The target is an MIR domain-containing protein from Heterotrichida, possibly a single domain of it.

Target sequence: MAHFGDHQLVRYGVPIKLVHIGTRKTLHSHLINYPTGSHQQEVTCFHERDDNDWWIIKGPDGNGRFNCPIGAPVLNHSIIRLEHVLTYRNLHSHHGFKSPATNQGEVTAFGEFGIGDANDNWRLEVQGHHPGAPWRINEQVKLIHVATNHALHSHNGHNTPGSDQQEVTAFGERDANDLWAIEVLG

Starting minibinder sequence: QKSAEELYKEYVELLRSARLSLVLAYSKSSSSSSSSSSIEFVADSIDELREIYDKLSKAFGGKDDEKILRKLSRRLEELEELGEAFIRRRRRQ

All structures described here, and every gain, loss or lack of change in binding, are computational estimates rather than measurements.

The first variant carries R74D, in the binder's third helix, where Arg74 only grazes Asn63 and Arg65 of the target. Under this mutation, the interface is predicted to become much stronger. Asp74 lies against target Arg65 and forms a salt bridge with it, while binder Glu78 and Arg19 gain hydrogen bonds to the target backbone. The likely reason is that a positive charge beside an arginine gives way to a complementary negative one. This variant becomes the working design.

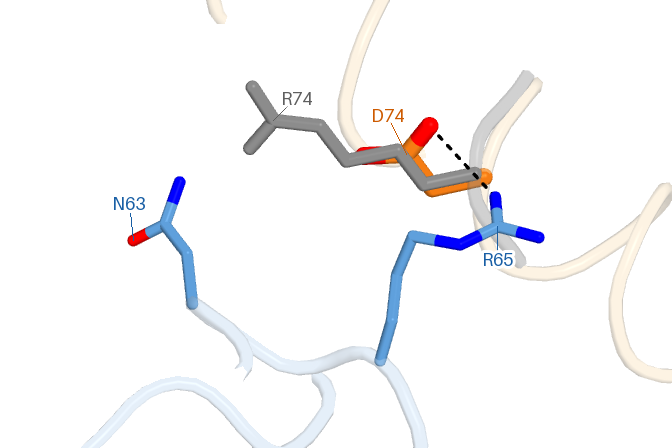
R74D is shown near target Asn63 and Arg65, with the old side chain in gray, the new one in orange and target residues in blue. Dashes in these pictures mark polar contacts in a single prediction; only those that persist from model to model count as bonds in the text.

K71E and E78Q are introduced together in the third helix. Binder Lys71 pairs with target Glu112 and touches Ile115, while binder Glu78 rests on target Arg65 and Phe66 and hydrogen-bonds to the Phe66 backbone. In the model, this variant looks like neither a better nor a worse binder than the working design. Glu71 keeps only the Ile115 contact, and Gln78 stays on Phe66 but moves its hydrogen bond to the backbone of target Gly64. Both original charges appear dispensable, unless the two effects cancel. Neither mutation is kept.

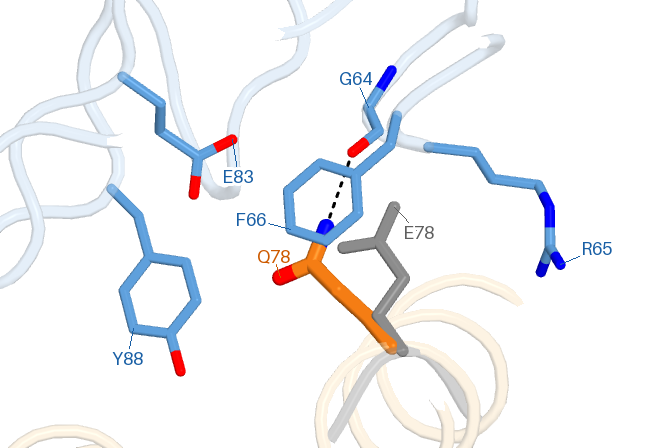
E78Q is shown with target Gly64, Arg65, Phe66, Glu83 and Tyr88.

The next variant combines S27A, at first-helix Ser27 against target Trp54, with E78D, at the glutamate lying on target Arg65 and Phe66. There is reason to expect that the pair makes binding stronger. Ala27 remains on Trp54, and Asp78 trades the backbone hydrogen bond for a salt bridge with Arg65. Binder Tyr8 also picks up a contact with target Phe113. A methyl group may suit the tryptophan ring better than a hydroxyl, and the shorter acid may fit its site better, but neither mutation can be credited separately. Both enter the working design.

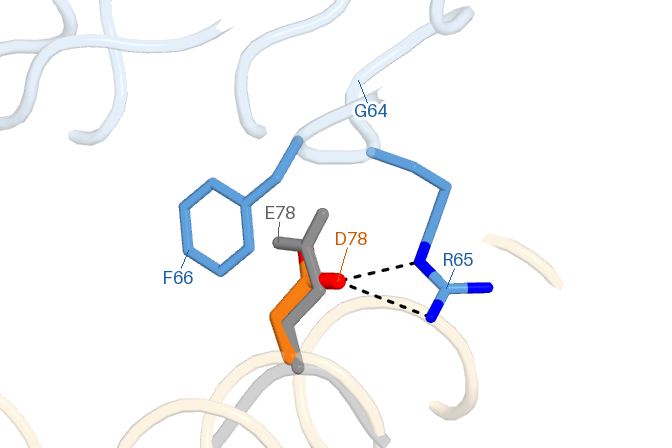
E78D is shown with target Gly64, Arg65 and Phe66.

Y26M replaces a first-helix tyrosine that covers target Val14 and Pro15. Set against the working design, this variant is predicted to be an equivalent binder. Met26 touches Pro15 and the target's C-terminal Gly186, suggesting that a flexible nonpolar chain serves here about as well as a ring. Tyr26 is retained.

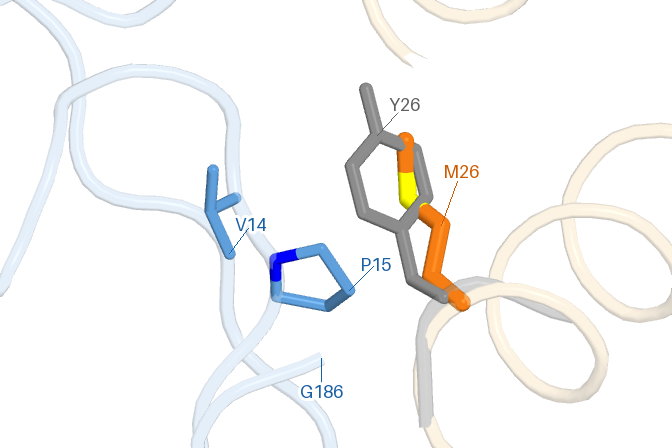
Y26M is shown with target Val14, Pro15 and Gly186.

R89A shortens an arginine late in the third helix that makes only marginal contact with target Val14. As for the computed consequences, binding holds. Ala89 meets target Phe4, while binder Arg92 and Gln93 lose their contacts with target Phe4 and His7. This end of the binder seems able to rearrange at little cost. The mutation is not adopted.

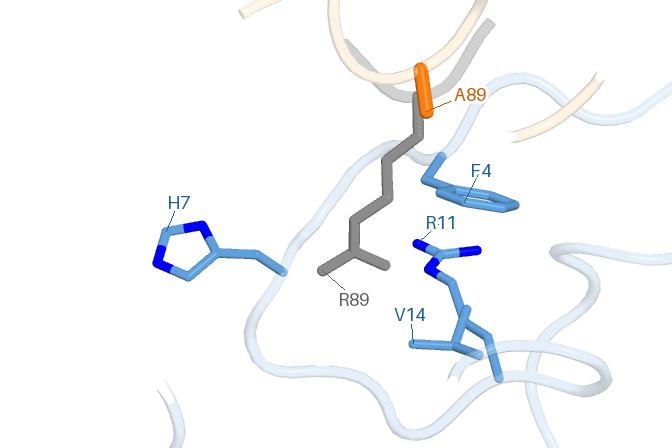
R89A is shown with target Phe4, His7, Arg11 and Val14.

R19K alters a first-helix residue with many partners on the target. Arg19 forms a salt bridge with Glu83, hydrogen-bonds to Tyr88 and the Val85 backbone, and lies against Ile56, Val85 and Tyr88. Applied to the working design, the mutation is predicted to be binding-neutral. Lys19 gives up the Ile56 contact and the hydrogen bond to Tyr88 but preserves the rest. A long side chain with a positive tip probably supplies most of what this site needs. The working design keeps Arg19.

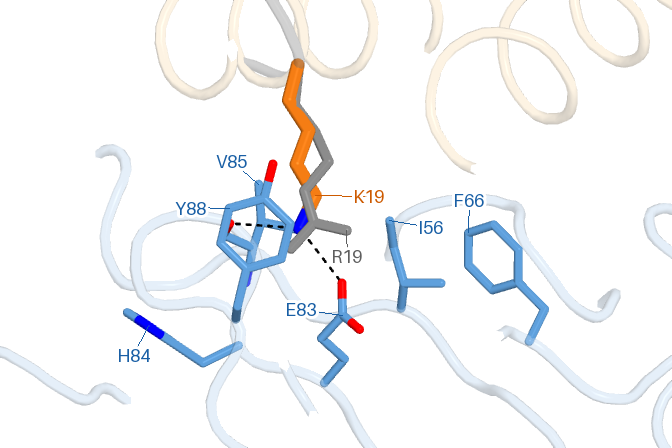
R19K is shown with target Ile56, Phe66, Glu83, His84, Val85 and Tyr88.

R19K, at the arginine paired with target Glu83, is next combined with S29P, at a binder loop serine that has no consistent target contact. Under these mutations, the modelled interface becomes neither stronger nor weaker. Lys19 makes the same contacts as before and Pro29 stays clear of the target, so stiffening the loop here appears to matter little. Neither mutation is carried forward.

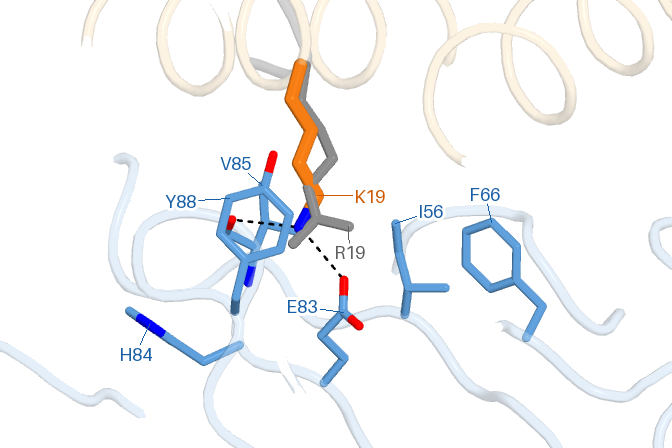
R19K is shown among target Ile56, Phe66, Glu83, His84, Val85 and Tyr88.

Y26M, at the tyrosine over target Val14 and Pro15, is paired with R92E, at a third-helix arginine resting on target Phe4. This variant looks, by prediction, about as good a binder as the working design. Met26 touches target Val14, Pro15 and Gly186, and Glu92 stays on Phe4 while adding a hydrogen bond to its backbone. The tolerated reversal suggests that charge matters little at position 92. The working design is unchanged.

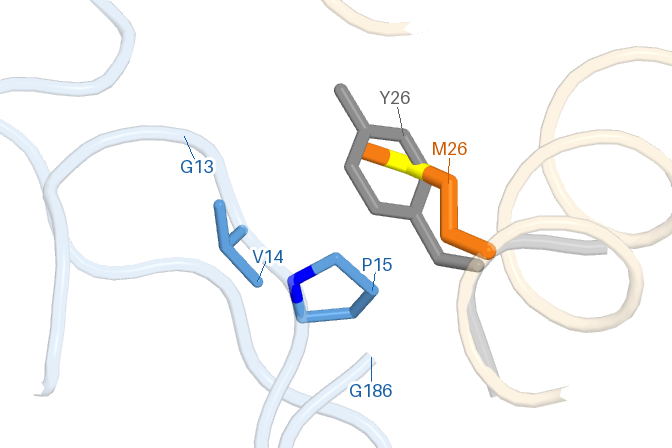
Y26M is shown with target Gly13, Val14, Pro15 and Gly186.

L82W enlarges a third-helix leucine that sits against target Gly13 and Phe66. The expectation is that it makes binding neither stronger nor weaker. Trp82 keeps Phe66, reaches target Ile56 and hydrogen-bonds to the Gly13 backbone. Other contacts shift, with binder Arg19 no longer packing against target Val85 and binder Arg75 exchanging its hydrogen bond to target Gly64 for one to Tyr88. The gains and losses plausibly balance, and Leu82 stays.

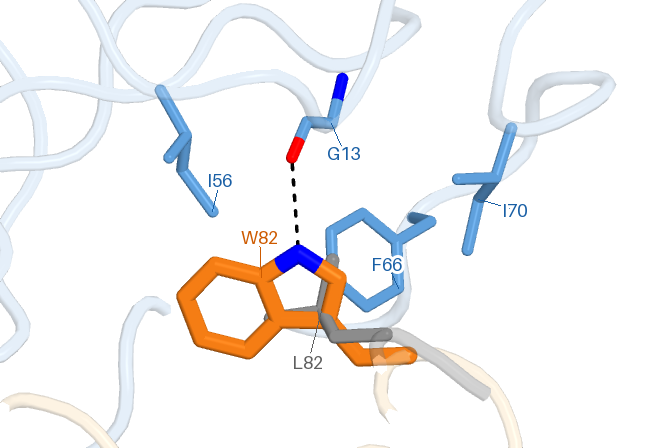
L82W is shown with target Gly13, Ile56, Phe66 and Ile70.

V23Q changes a first-helix valine nestled among target Pro15, Trp54 and Val85. Compared with the working design, this variant is predicted to be a much weaker binder. Gln23 touches target Ile56 and Val85 but leaves Pro15 and Trp54, and binder Leu15 and Arg16 lose their hold on target Tyr88 and Leu86. A longer, polar side chain probably fits poorly in this nonpolar patch and disturbs the seating of the helix. The mutation is discarded.

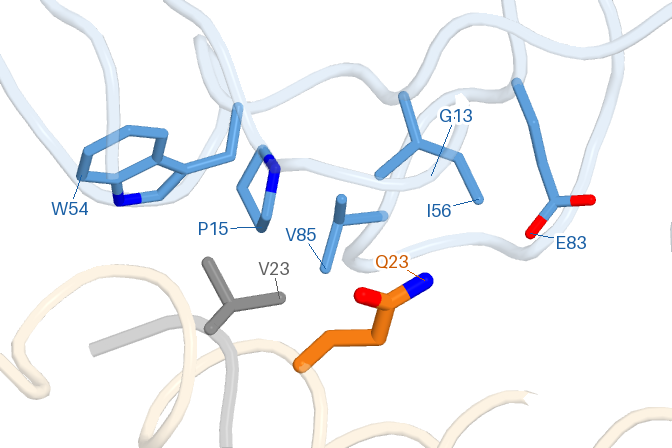
V23Q is shown with target Gly13, Pro15, Trp54, Ile56, Glu83 and Val85.

R19L returns to the arginine that links target Glu83, Val85 and Tyr88. The computed consequence is that binding worsens sharply. Leu19 retains only nonpolar contact with Val85, and the salt bridge between binder Asp74 and target Arg65 also disappears. Since lysine is tolerated, the loss likely reflects the missing reach, charge and hydrogen bonding, none of which leucine can supply. Arg19 remains.

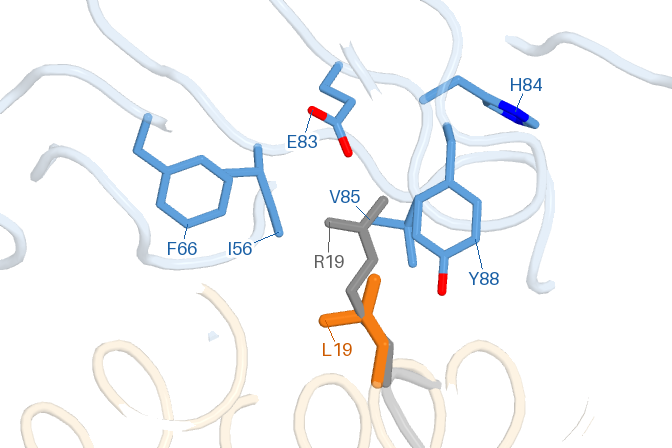
R19L is shown with target Ile56, Phe66, Glu83, His84, Val85 and Tyr88.

D78L replaces the aspartate that pairs with target Arg65 and touches Phe66. Applied to the working design, it is neutral for predicted binding. Leu78 keeps only the Phe66 contact, and binder Leu82 now reaches target Ile70. Nonpolar packing may offset the lost salt bridge, particularly as other binder acids still surround Arg65. This result also cautions against attributing the gain from S27A and E78D to that bridge alone. Asp78 is kept.

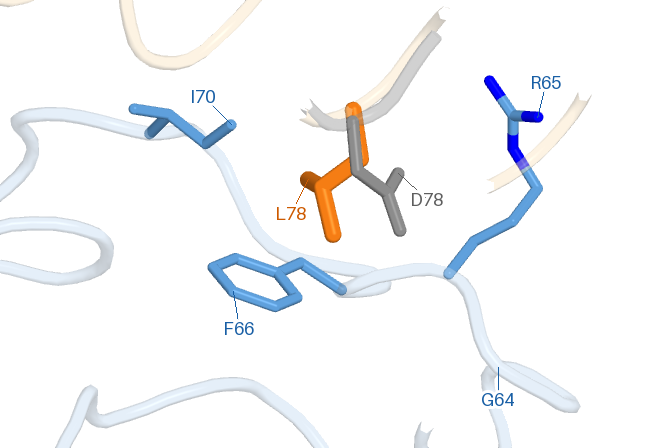
D78L is shown with target Gly64, Arg65, Phe66 and Ile70.

L15E and R92M are made together, at first-helix Leu15 on target Tyr88 and at Arg92 on target Phe4. Under this pair, the interface is expected to become weaker. Glu15 still touches Tyr88 and hydrogen-bonds to it, and Met92 stays on Phe4. However, binder Val12 leaves target Phe113, and binder Lys71 and Asp74 lose their salt bridges to target Glu112 and Arg65. Because position 92 tolerated glutamate, the new charge at position 15 is the likelier cause, although it is not isolated. Both mutations are dropped.

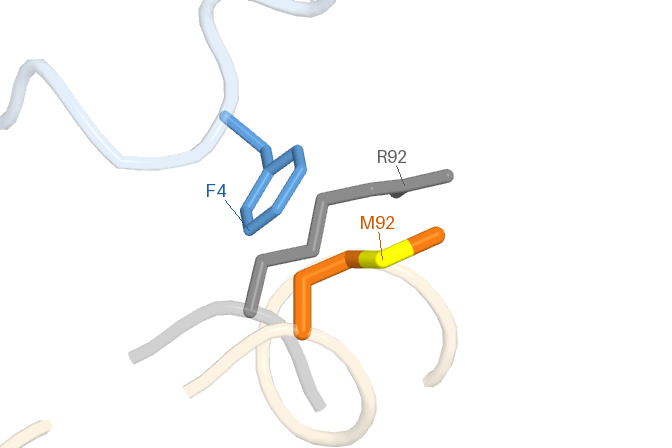
R92M is shown with target Phe4.

L15E, again at the leucine on target Tyr88, is combined with E77F, at a third-helix glutamate salt-bridged to target Arg65. The predictions make this variant look like a far worse binder than the working design. Glu15 again hydrogen-bonds to Tyr88, and Phe77 lies on Arg65 without the charge pairing. Binder Arg16 loses contact with target Leu86, and binder Arg19 with target Val85. The cost of partly burying a carboxylate may add to that of a lost salt bridge, but their shares cannot be separated. Neither mutation is retained.

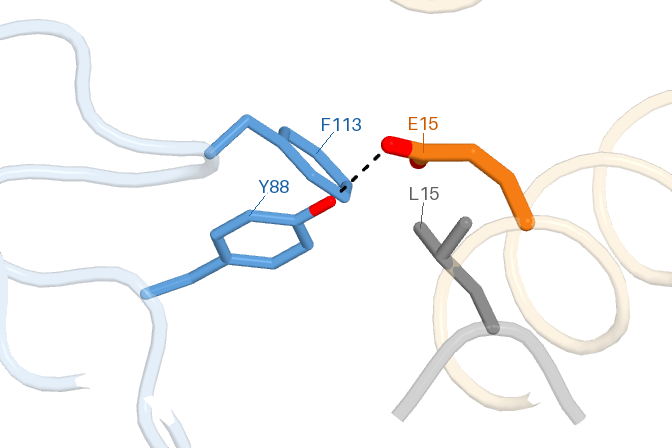
L15E is shown with target Tyr88 and Phe113.

R19K, at the arginine bridging to target Glu83, is joined by L82F, at the leucine against target Gly13 and Phe66. There is reason to expect that the combination makes binding much weaker. Lys19 behaves as in earlier variants, while Phe82 abandons Gly13 and Phe66 for target Pro15 and Ile56. As R19K alone is neutral, L82F is implicated, either by itself or together with the lysine. Size alone is an unlikely explanation, since tryptophan is tolerated, but both leucine and tryptophan maintain the Phe66 contact that phenylalanine loses. The variant is set aside.

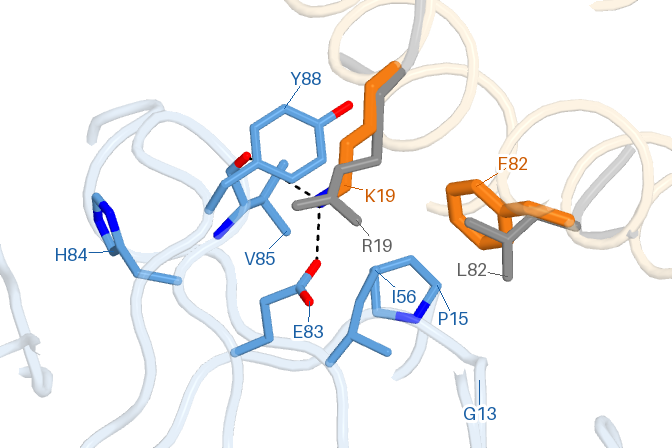
R19K and L82F are shown with target Gly13, Pro15, Ile56, Glu83, His84, Val85 and Tyr88.

The best design overall carries S27A, R74D and E78D. It is predicted to bind much better than the starting design, and its interface is modelled with confidence.

Final sequence: QKSAEELYKEYVELLRSARLSLVLAYAKSSSSSSSSSSIEFVADSIDELREIYDKLSKAFGGKDDEKILRKLSDRLEDLEELGEAFIRRRRRQ

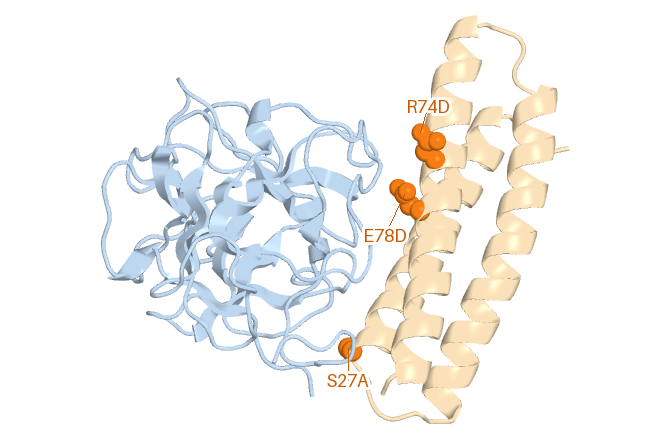
The final complex is shown with the target in pale blue, the binder in pale orange and the side chains that differ from the start as orange spheres.

Against this target, the predictions favor a first helix with a long, positive side chain at position 19, arginine or lysine, to engage target Glu83 and Val85. They favor a compact nonpolar residue at position 23 among target Pro15, Trp54 and Val85, and probably leucine at position 15 on target Tyr88. Binder Tyr8, Val12 and Arg75 contact target Phe113, and Ala27 contacts target Trp54, though their individual contributions are untested. On the third helix, the predictions favor acidic residues around target Arg65, most clearly Asp74, supported by Glu77, Asp78 and Glu81, together with a residue at position 82 that stays against target Phe66. Binder positions 26, 29, 71, 78, 89 and 92 show some latitude. The choices to avoid are arginine at 74, leucine at 19 and glutamine at 23 and, on evidence from paired mutations only, glutamate at 15, phenylalanine at 82 and possibly phenylalanine at 77.